# Minibinder design against a Phenylobacterium pyridoxamine 5'-phosphate oxidase family protein

The target was a pyridoxamine 5'-phosphate oxidase family protein, or possibly one domain of it, from an unclassified Phenylobacterium.

Target sequence: MSEKLTDDVLELLEGRHDMTLASLLPDGGPHAVVVSYASRGLSLYFGCDPSSQKAANIARDPRVAITITSPYSDWSQIRGLAISGHARRLNGEAAERAAECFMKKFDEIAQYITTGAEIALFEIVIQRVSLLDYRRGFGHVARGRASSRQDGGLTWDDAAASA

Starting design, a helical minibinder of 93 residues: SEKKLKKKRKIALKHTPNIIKTVESLDTSTKKGREKAEFLTKIAAFLYLRGYGESMTKEEKDFVAAIRKGKMKTKKEQLKAIEKLLEIAKRYQ

This is the structural model for those sequences.
Amino acid sequence: MSEKLTDDVLELLEGRHDMTLASLLPDGGPHAVVVSYASRGLSLYFGCDPSSQKAANIARDPRVAITITSPYSDWSQIRGLAISGHARRLNGEAAERAAECFMKKFDEIAQYITTGAEIALFEIVIQRVSLLDYRRGFGHVARGRASSRQDGGLTWDDAAASA
Amino acid sequence: SEKKLKKKRKIALKHTPNIIKTVESLDTSTKKGREKAEFLTKIAAFLYLRGYGESMTKEEKDFVAAIRKGKMKTKKEQLKAIEKLLEIAKRYQ
Repeated sequence: MSEKLTDDVLELLEGRHDMTLASLLPDGGPHAVVVSYASRGLSLYFGCDPSSQKAANIARDPRVAITITSPYSDWSQIRGLAISGHARRLNGEAAERAAECFMKKFDEIAQYITTGAEIALFEIVIQRVSLLDYRRGFGHVARGRASSRQDGGLTWDDAAASA
Repeated sequence: SEKKLKKKRKIALKHTPNIIKTVESLDTSTKKGREKAEFLTKIAAFLYLRGYGESMTKEEKDFVAAIRKGKMKTKKEQLKAIEKLLEIAKRYQ
């Protein structure tokens, strides 16, 4: 059960290209924009202009939330992710690994990262996940948390509480 | 597949001139310029590994690995390394 839920999260992450990224404005208000992302397992990455509003927001307060949705033809097929956690800016080898993840996912990305323009690369460290999956029932939500490093992956709340 | 391999090779070859031009233009007297030049050189190595890695000899793979480990320290070394990646690609059309 728990392994299937984690696999469903990984499938959604691998199968989508864009996410809505929420961050905190200086007055604490919400800021939300769509960004392209890459992932390797539960490690999520995005890039942006270092002078952008989202980069400034994260530098001040690293708390973020994201959503990822899947297209559907009817409501019984609704699937999506809501993730909360924090973003951290990547440098050195970690930034190189993130760039490689992007190049594996997006053939077009090379033209944007081979310029002299500065790019800020970020990792989103997952704390909590909500998996919406109406194939399991109308309104079905499973809730999980990042597990300890020893366990890896996600620890899921009791399925009875999710119904 | 052969289609996906051809595409990876095309991407490597397509972007190499811009990578060379960009590395040439960077001010490597600064830390930011040196870091960007190293980053771009390693990106070039990754693109060629993706497109040609299955065909490369051990010596060629070792050379790519050296780039990825940051062994090319100066702009001159980095540009020569990128040129050598092009030469390796010529062997495999």

The site ran from target Glu96 to Glu118, a stretch of helices and loops where charged side chains surrounded Ala99, Met103, Ala110 and Ile113. Binder helix 1 lay along Asp107 to Thr114, helix 2 spanned the site, and helix 3 approached Arg97 and Glu100. Mutated residues are always the binder's, and residues numbered above 93 are always the target's.

All structures and outcomes described here were computed by a model, not measured. Each trial was built on the best design so far and compared with it.

## Helices 2 and 3 across the site

Trial 1 was Phe39Tyr, and its predicted binding outlook was strongly negative. Both rings rested against target Glu96 and Ala99, while binder Ile43 lost touch with Ile113. These contacts did little to explain so large a drop. The added hydroxyl may have been costly to bury without a good hydrogen-bond partner. Phe39 stayed.

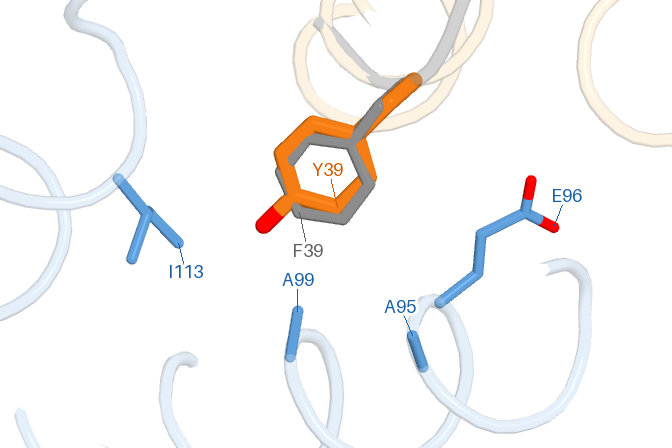
Phe39Tyr near target Glu96, Ala99 and Ile113, with the old side chain in gray, the new one in orange and target residues in blue. In every panel, a dashed line is a polar contact in that particular model; some don't hold up in repeat predictions, and the text doesn't count them.

Trial 2 tried Arg68Trp, and binding dropped sharply, per the model. The helix 3 arginine had formed a salt bridge with target Glu100, though it also sat near the like-charged Arg97. With tryptophan, the binder could not be placed reliably. A bulky, mostly nonpolar ring was probably a poor match for this charged patch, and Arg68 was retained.

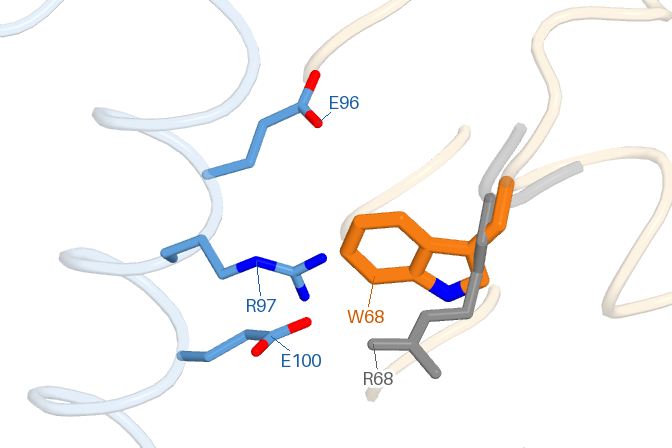
Arg68Trp beside target Glu96, Arg97 and Glu100.

Trial 3 combined Lys36Gln, Phe39Trp, Leu40Gly and Lys42Pro, which, per the model, severely impaired recognition of the target. No dependable complex emerged. The original helix 2 residues had reached from the backbone of target Thr115 and Ala117 to a salt bridge with Glu96. Glycine and proline both tend to destabilize helices, but no single mutation could be blamed. The set was discarded.

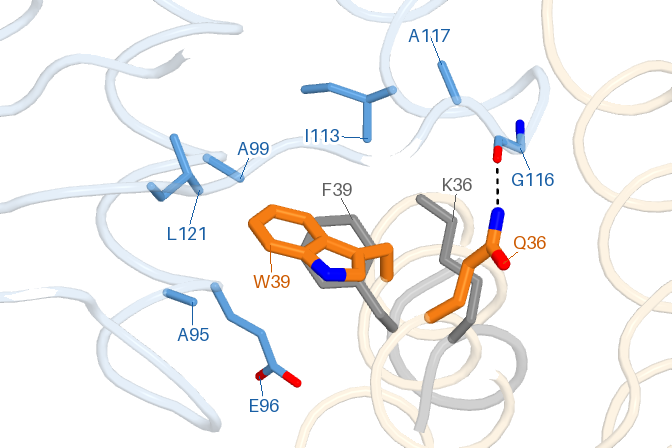
Phe39Trp and Lys36Gln among target Glu96, Ala99, Ile113, Gly116 and Ala117.

When Lys36Leu was introduced in trial 4, predicted binding held steady. Leucine still leaned on target Gly116 but could not make the lysine's hydrogen bonds to the Thr115 and Ala117 backbone. Those bonds apparently added little, perhaps because water competes well for an exposed loop. The starting design remained the best so far.

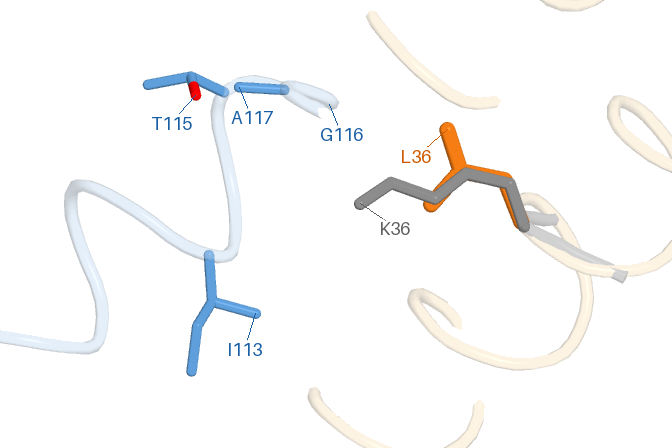
Lys36Leu next to target Thr115, Gly116 and Ala117.

## Helix 1 and its neighbors, from Asp107 to Thr115

Trial 5 was His15Asn, with a likely positive outlook for predicted binding. The histidine had simply rested on target Ala110 and Gln111. Asparagine kept the Ala110 contact and hydrogen-bonded to the Gln111 backbone, suggesting that a short amide fitted this spot better than a ring. The gain came even though binder Ile43 lost its contact with Ile113. This became the best design so far.

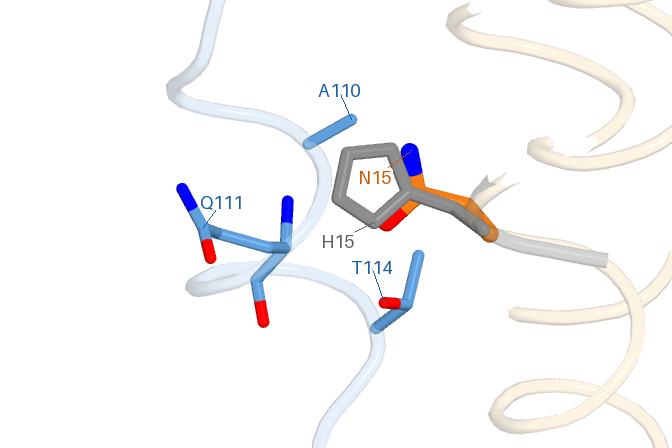
His15Asn facing target Ala110, Gln111 and Thr114.

Trial 6 tried Asn15Ser, Lys32Arg, Phe39Arg and Leu47Val together, and modelled binding fell steeply. The binder's position became uncertain. The mutations removed the amide that had bonded to target Gln111, shortened the side chain on Met103, and put a charge where phenylalanine had covered Ala99 and Ile113. They also altered the binder's salt-bridge partner for Glu118. Their effects could not be separated, and none was kept.

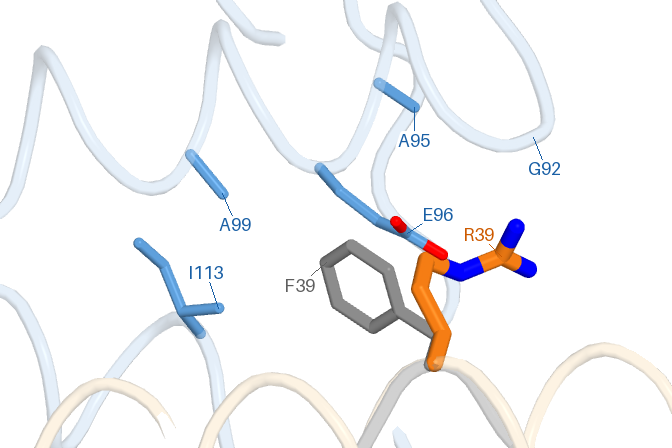
Phe39Arg, with the variant laid onto the earlier design's pose, near target Glu96, Ala99 and Ile113.

In trial 7, per the model, Lys7Arg probably left recognition of the target intact. Arginine preserved the lysine's packing and salt bridge with target Asp107 and also paired with Glu108. The extra pairing brought no clear benefit, as is common for charges exposed to solvent. The mutation was not adopted in this trial.

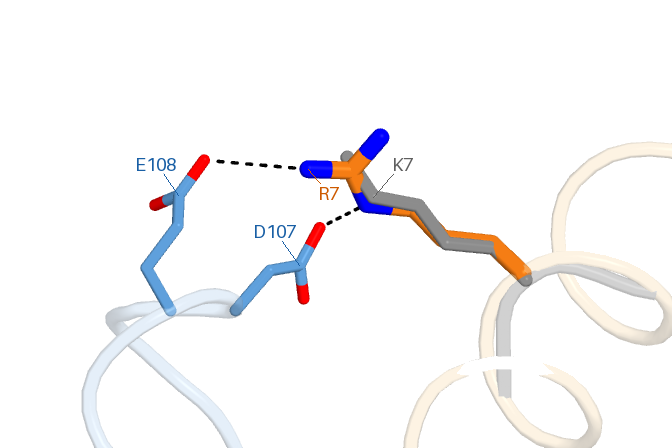
Lys7Arg opposite target Asp107 and Glu108.

When Lys7Arg, Asn18Gln, Ile19Val and Tyr52Phe were introduced together in trial 8, predicted binding improved. Asn18 had only grazed target Thr114 and Thr115, whereas the longer glutamine settled against both. Val19 kept the isoleucine's contact with Thr114, Arg7 paired with Asp107, and position 52 stayed clear of the target.

Elsewhere, binder Thr22 met Thr115 and Ile43 returned to Ile113, while Lys36 lost its bond to Thr115 and Leu40 left Thr114. Closer seating of helix 1 on the threonines was a plausible cause, though no mutation could be credited alone. All four were carried forward.

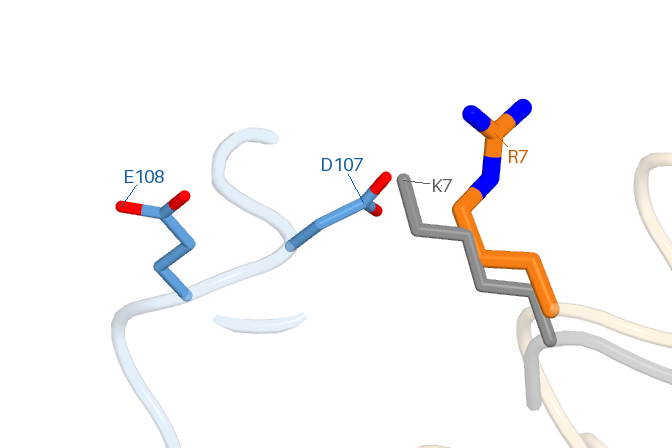
Lys7Arg alongside target Asp107 and Glu108.

## The rim and the center of the contact surface

Trial 9 was Gly51Ala, and its computed binding outlook was neutral. Neither residue made a lasting contact with the target, and neighboring Arg50 lost its packing against Lys104. Alanine generally favors a helix more than glycine does, but no benefit showed at the interface. Gly51 stayed.

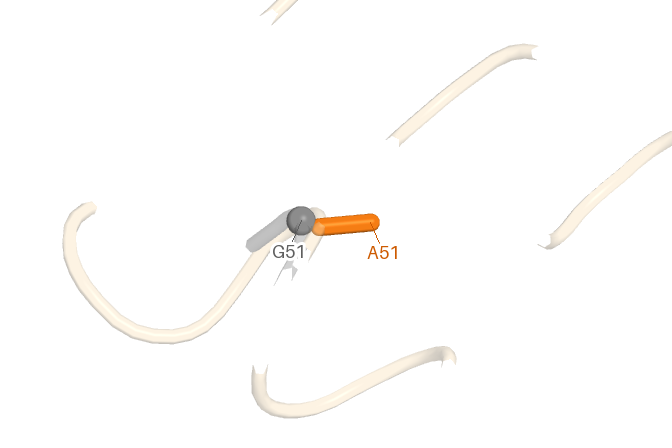
Gly51Ala, with no target residue close enough to be drawn.

Trial 10 tried Ile11Val, Lys32Gly, Lys36Leu and Phe46His, and binding dropped heavily, per the model. Valine scarcely reached target Asp107, on which isoleucine had rested, and glycine gave up the salt bridge to Glu118. His46 still met Glu100 and Met103 but lacked the phenylalanine's contact with Lys104. Leu36 lay against Gly116 and had been neutral alone in an earlier design, so suspicion fell on the other three. The set was dropped.

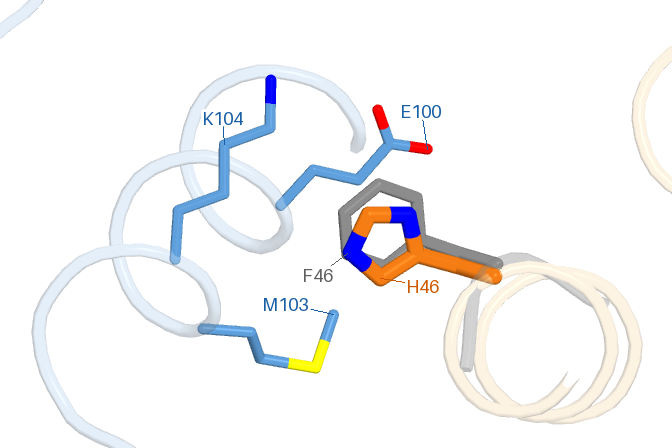
Phe46His against target Glu100, Met103 and Lys104.

In trial 11, per the model, the reversion Arg7Lys probably left recognition unchanged. Lysine made the same packing contact and salt bridge with target Asp107, and binder Leu40 regained Thr114. Either basic residue seemed to serve, which suggested that the gain in trial 8 came from the other mutations. The best design so far kept Arg7.

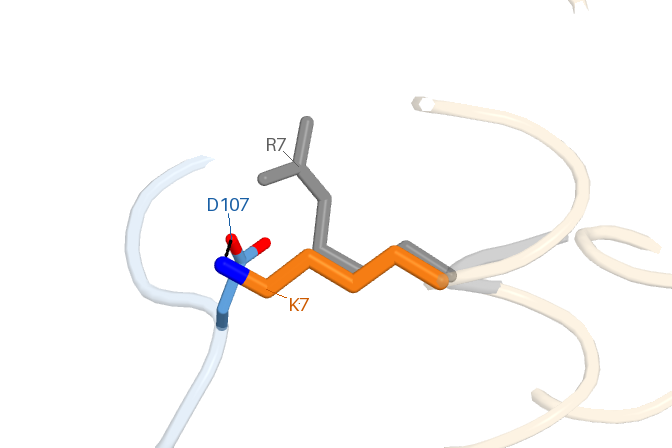
Arg7Lys beside target Asp107.

When the reversion Asn15His was introduced in trial 12, predicted binding declined. In this design, the asparagine had hydrogen-bonded to target Thr114 as well as the Gln111 backbone. Histidine touched Ala110 and Gln111 but made neither bond, and binder Leu47 lost Ala110, although Leu40 gained Thr114. With trial 5, this showed the same preference in both directions, probably reflecting the amide's hydrogen bonding. Asn15 was kept.

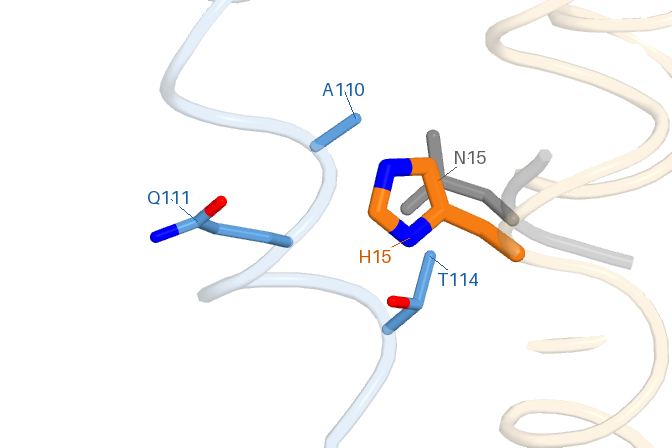
Asn15His near target Ala110, Gln111 and Thr114.

## Polar contacts around the hydrophobic patch

Trial 13 paired Lys42Gln with Arg50Gln, and the predicted binding outlook was negative. Lys42 had formed a salt bridge with target Glu96, while Arg50 had bonded to the Met103 backbone and lain against Lys104. The shorter, uncharged glutamines only brushed these residues. New contacts from binder Lys8 to Met103 and Asp107, and from Leu40 to Ile113, did not compensate. Reach or charge probably mattered at one or both positions, and neither mutation was kept.

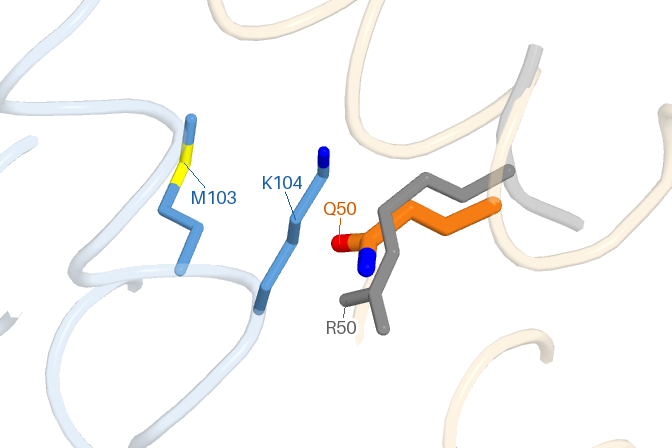
Arg50Gln next to target Met103 and Lys104.

Trial 14 tried Lys36Ser, and binding held steady, per the model. By then the lysine only skimmed target Gly116, Ala117 and Glu118. Serine made no lasting contact, and binder Leu40 picked up Thr114. As with leucine in trial 4, position 36 appeared tolerant. The best design so far was unchanged.

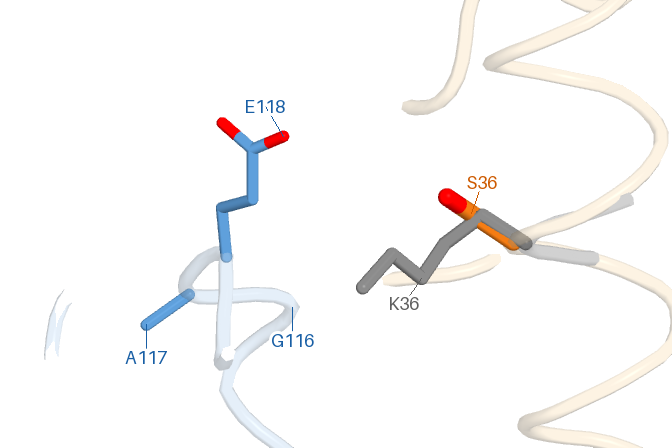
Lys36Ser near target Gly116, Ala117 and Glu118.

Trial 15 combined Arg7Leu, Leu40Phe, Arg50Trp and Arg68Gln, which, per the model, probably impaired recognition. Phe40 sat more fully on target Thr114 and Gly116 than leucine had. However, Leu7 touched Asp107 without a salt bridge, Trp50 met Lys104 without bonding to the Met103 backbone, and Gln68 no longer engaged Glu100. Binder Thr22, Lys32 and Ile43 also lost contacts, while Phe39 gained Ala95. The added packing apparently did not repay these combined losses, and the set was rejected.

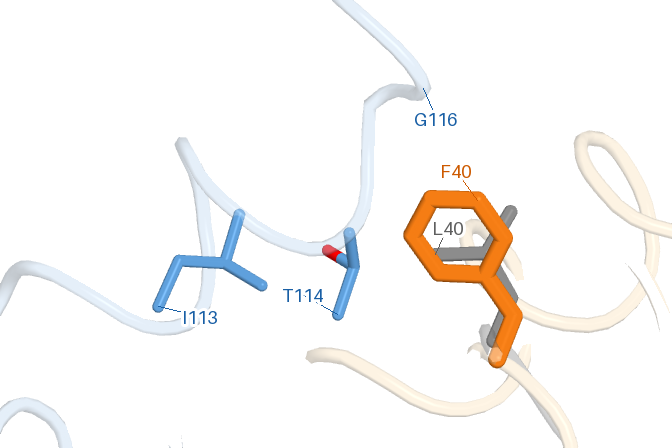
Leu40Phe against target Ile113, Thr114 and Gly116.

When Lys10Glu and Arg68His were introduced in trial 16, predicted binding improved. Position 10 had no stable target contact before or after. His68 replaced the salt bridge to target Glu100 with a hydrogen bond. Binder Gln18 gained hydrogen bonds to Thr114 and the Gln111 backbone, Leu40 met Thr114, and Ile43 left Ile113. Histidine may have satisfied Glu100 while bringing less positive charge near Arg97, but an indirect effect of Glu10 could not be excluded. Both mutations were carried forward.

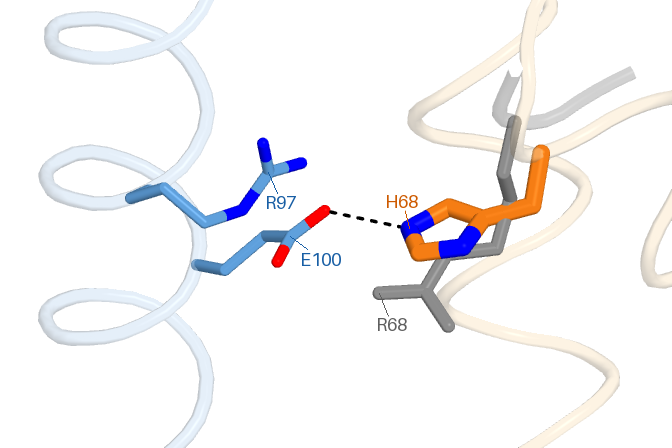
Arg68His facing target Arg97 and Glu100.

Trial 17 combined Asn15Asp, Gln18Glu, Leu40Tyr and Leu47Gly, and its predicted binding outlook was strongly negative. The model found no convincing placement for the binder. Both amides had bonded to the target's Gln111 backbone, and carboxylates cannot donate hydrogen bonds as amides do. Glycine also removed the side chain covering Met103 and Ala110, while tyrosine added bulk at Thr114. Any of these could have contributed, and none was retained.

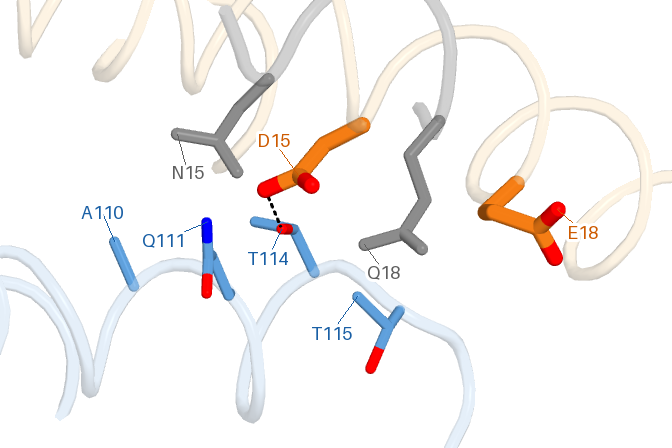
Asn15Asp and Gln18Glu beside target Ala110, Gln111, Thr114 and Thr115.

## The whole interface

The best design overall came from trial 16. It carried Lys7Arg, Lys10Glu, His15Asn, Asn18Gln, Ile19Val, Tyr52Phe and Arg68His. Its predicted binding was far better than that of the starting design, and its interface was modelled with confidence.

Final sequence: SEKKLKRKREIALKNTPQVIKTVESLDTSTKKGREKAEFLTKIAAFLYLRGFGESMTKEEKDFVAAIHKGKMKTKKEQLKAIEKLLEIAKRYQ

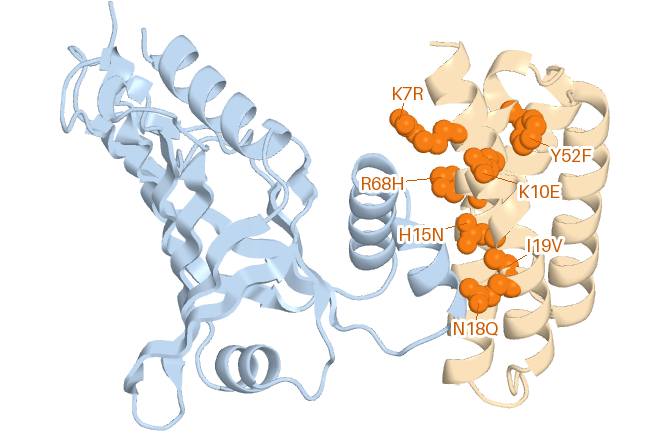
The final complex, with the target in pale blue, the binder in pale orange and side chains that differ from the start as orange spheres.

The predictions favored a nonpolar center on binder helix 2, with Phe39 over target Ala99 and Ile113, and Ile43, Phe46 and Leu47 around Met103. Position 39 was sensitive even to an added hydroxyl. Evidence for Phe46 and Leu47 came only from combined mutations, and Ile43 was never varied.

On helix 1, they favored neutral amides that could bond to the target's Gln111 backbone and Thr114. Asn15 had the clearest support, while Gln18 arrived as part of a group, with Val19 and Thr22 lying beside it on the target's threonines.

Around the edge, the favored designs had lysine or arginine at position 7 for target Asp107, Lys42 for Glu96, and Arg50 for the Met103 backbone. Position 68 suited a hydrogen-bond donor able to reach Glu100, with histidine in the best design. Positions 36 and 51 tolerated the single mutations tried.

The predictions argued against Tyr39, Trp68 and His15 individually. Less directly, they disfavored combinations that put glycine or proline at contact positions in helix 2, turned the helix 1 amides into acids, or stripped several basic residues from the edge.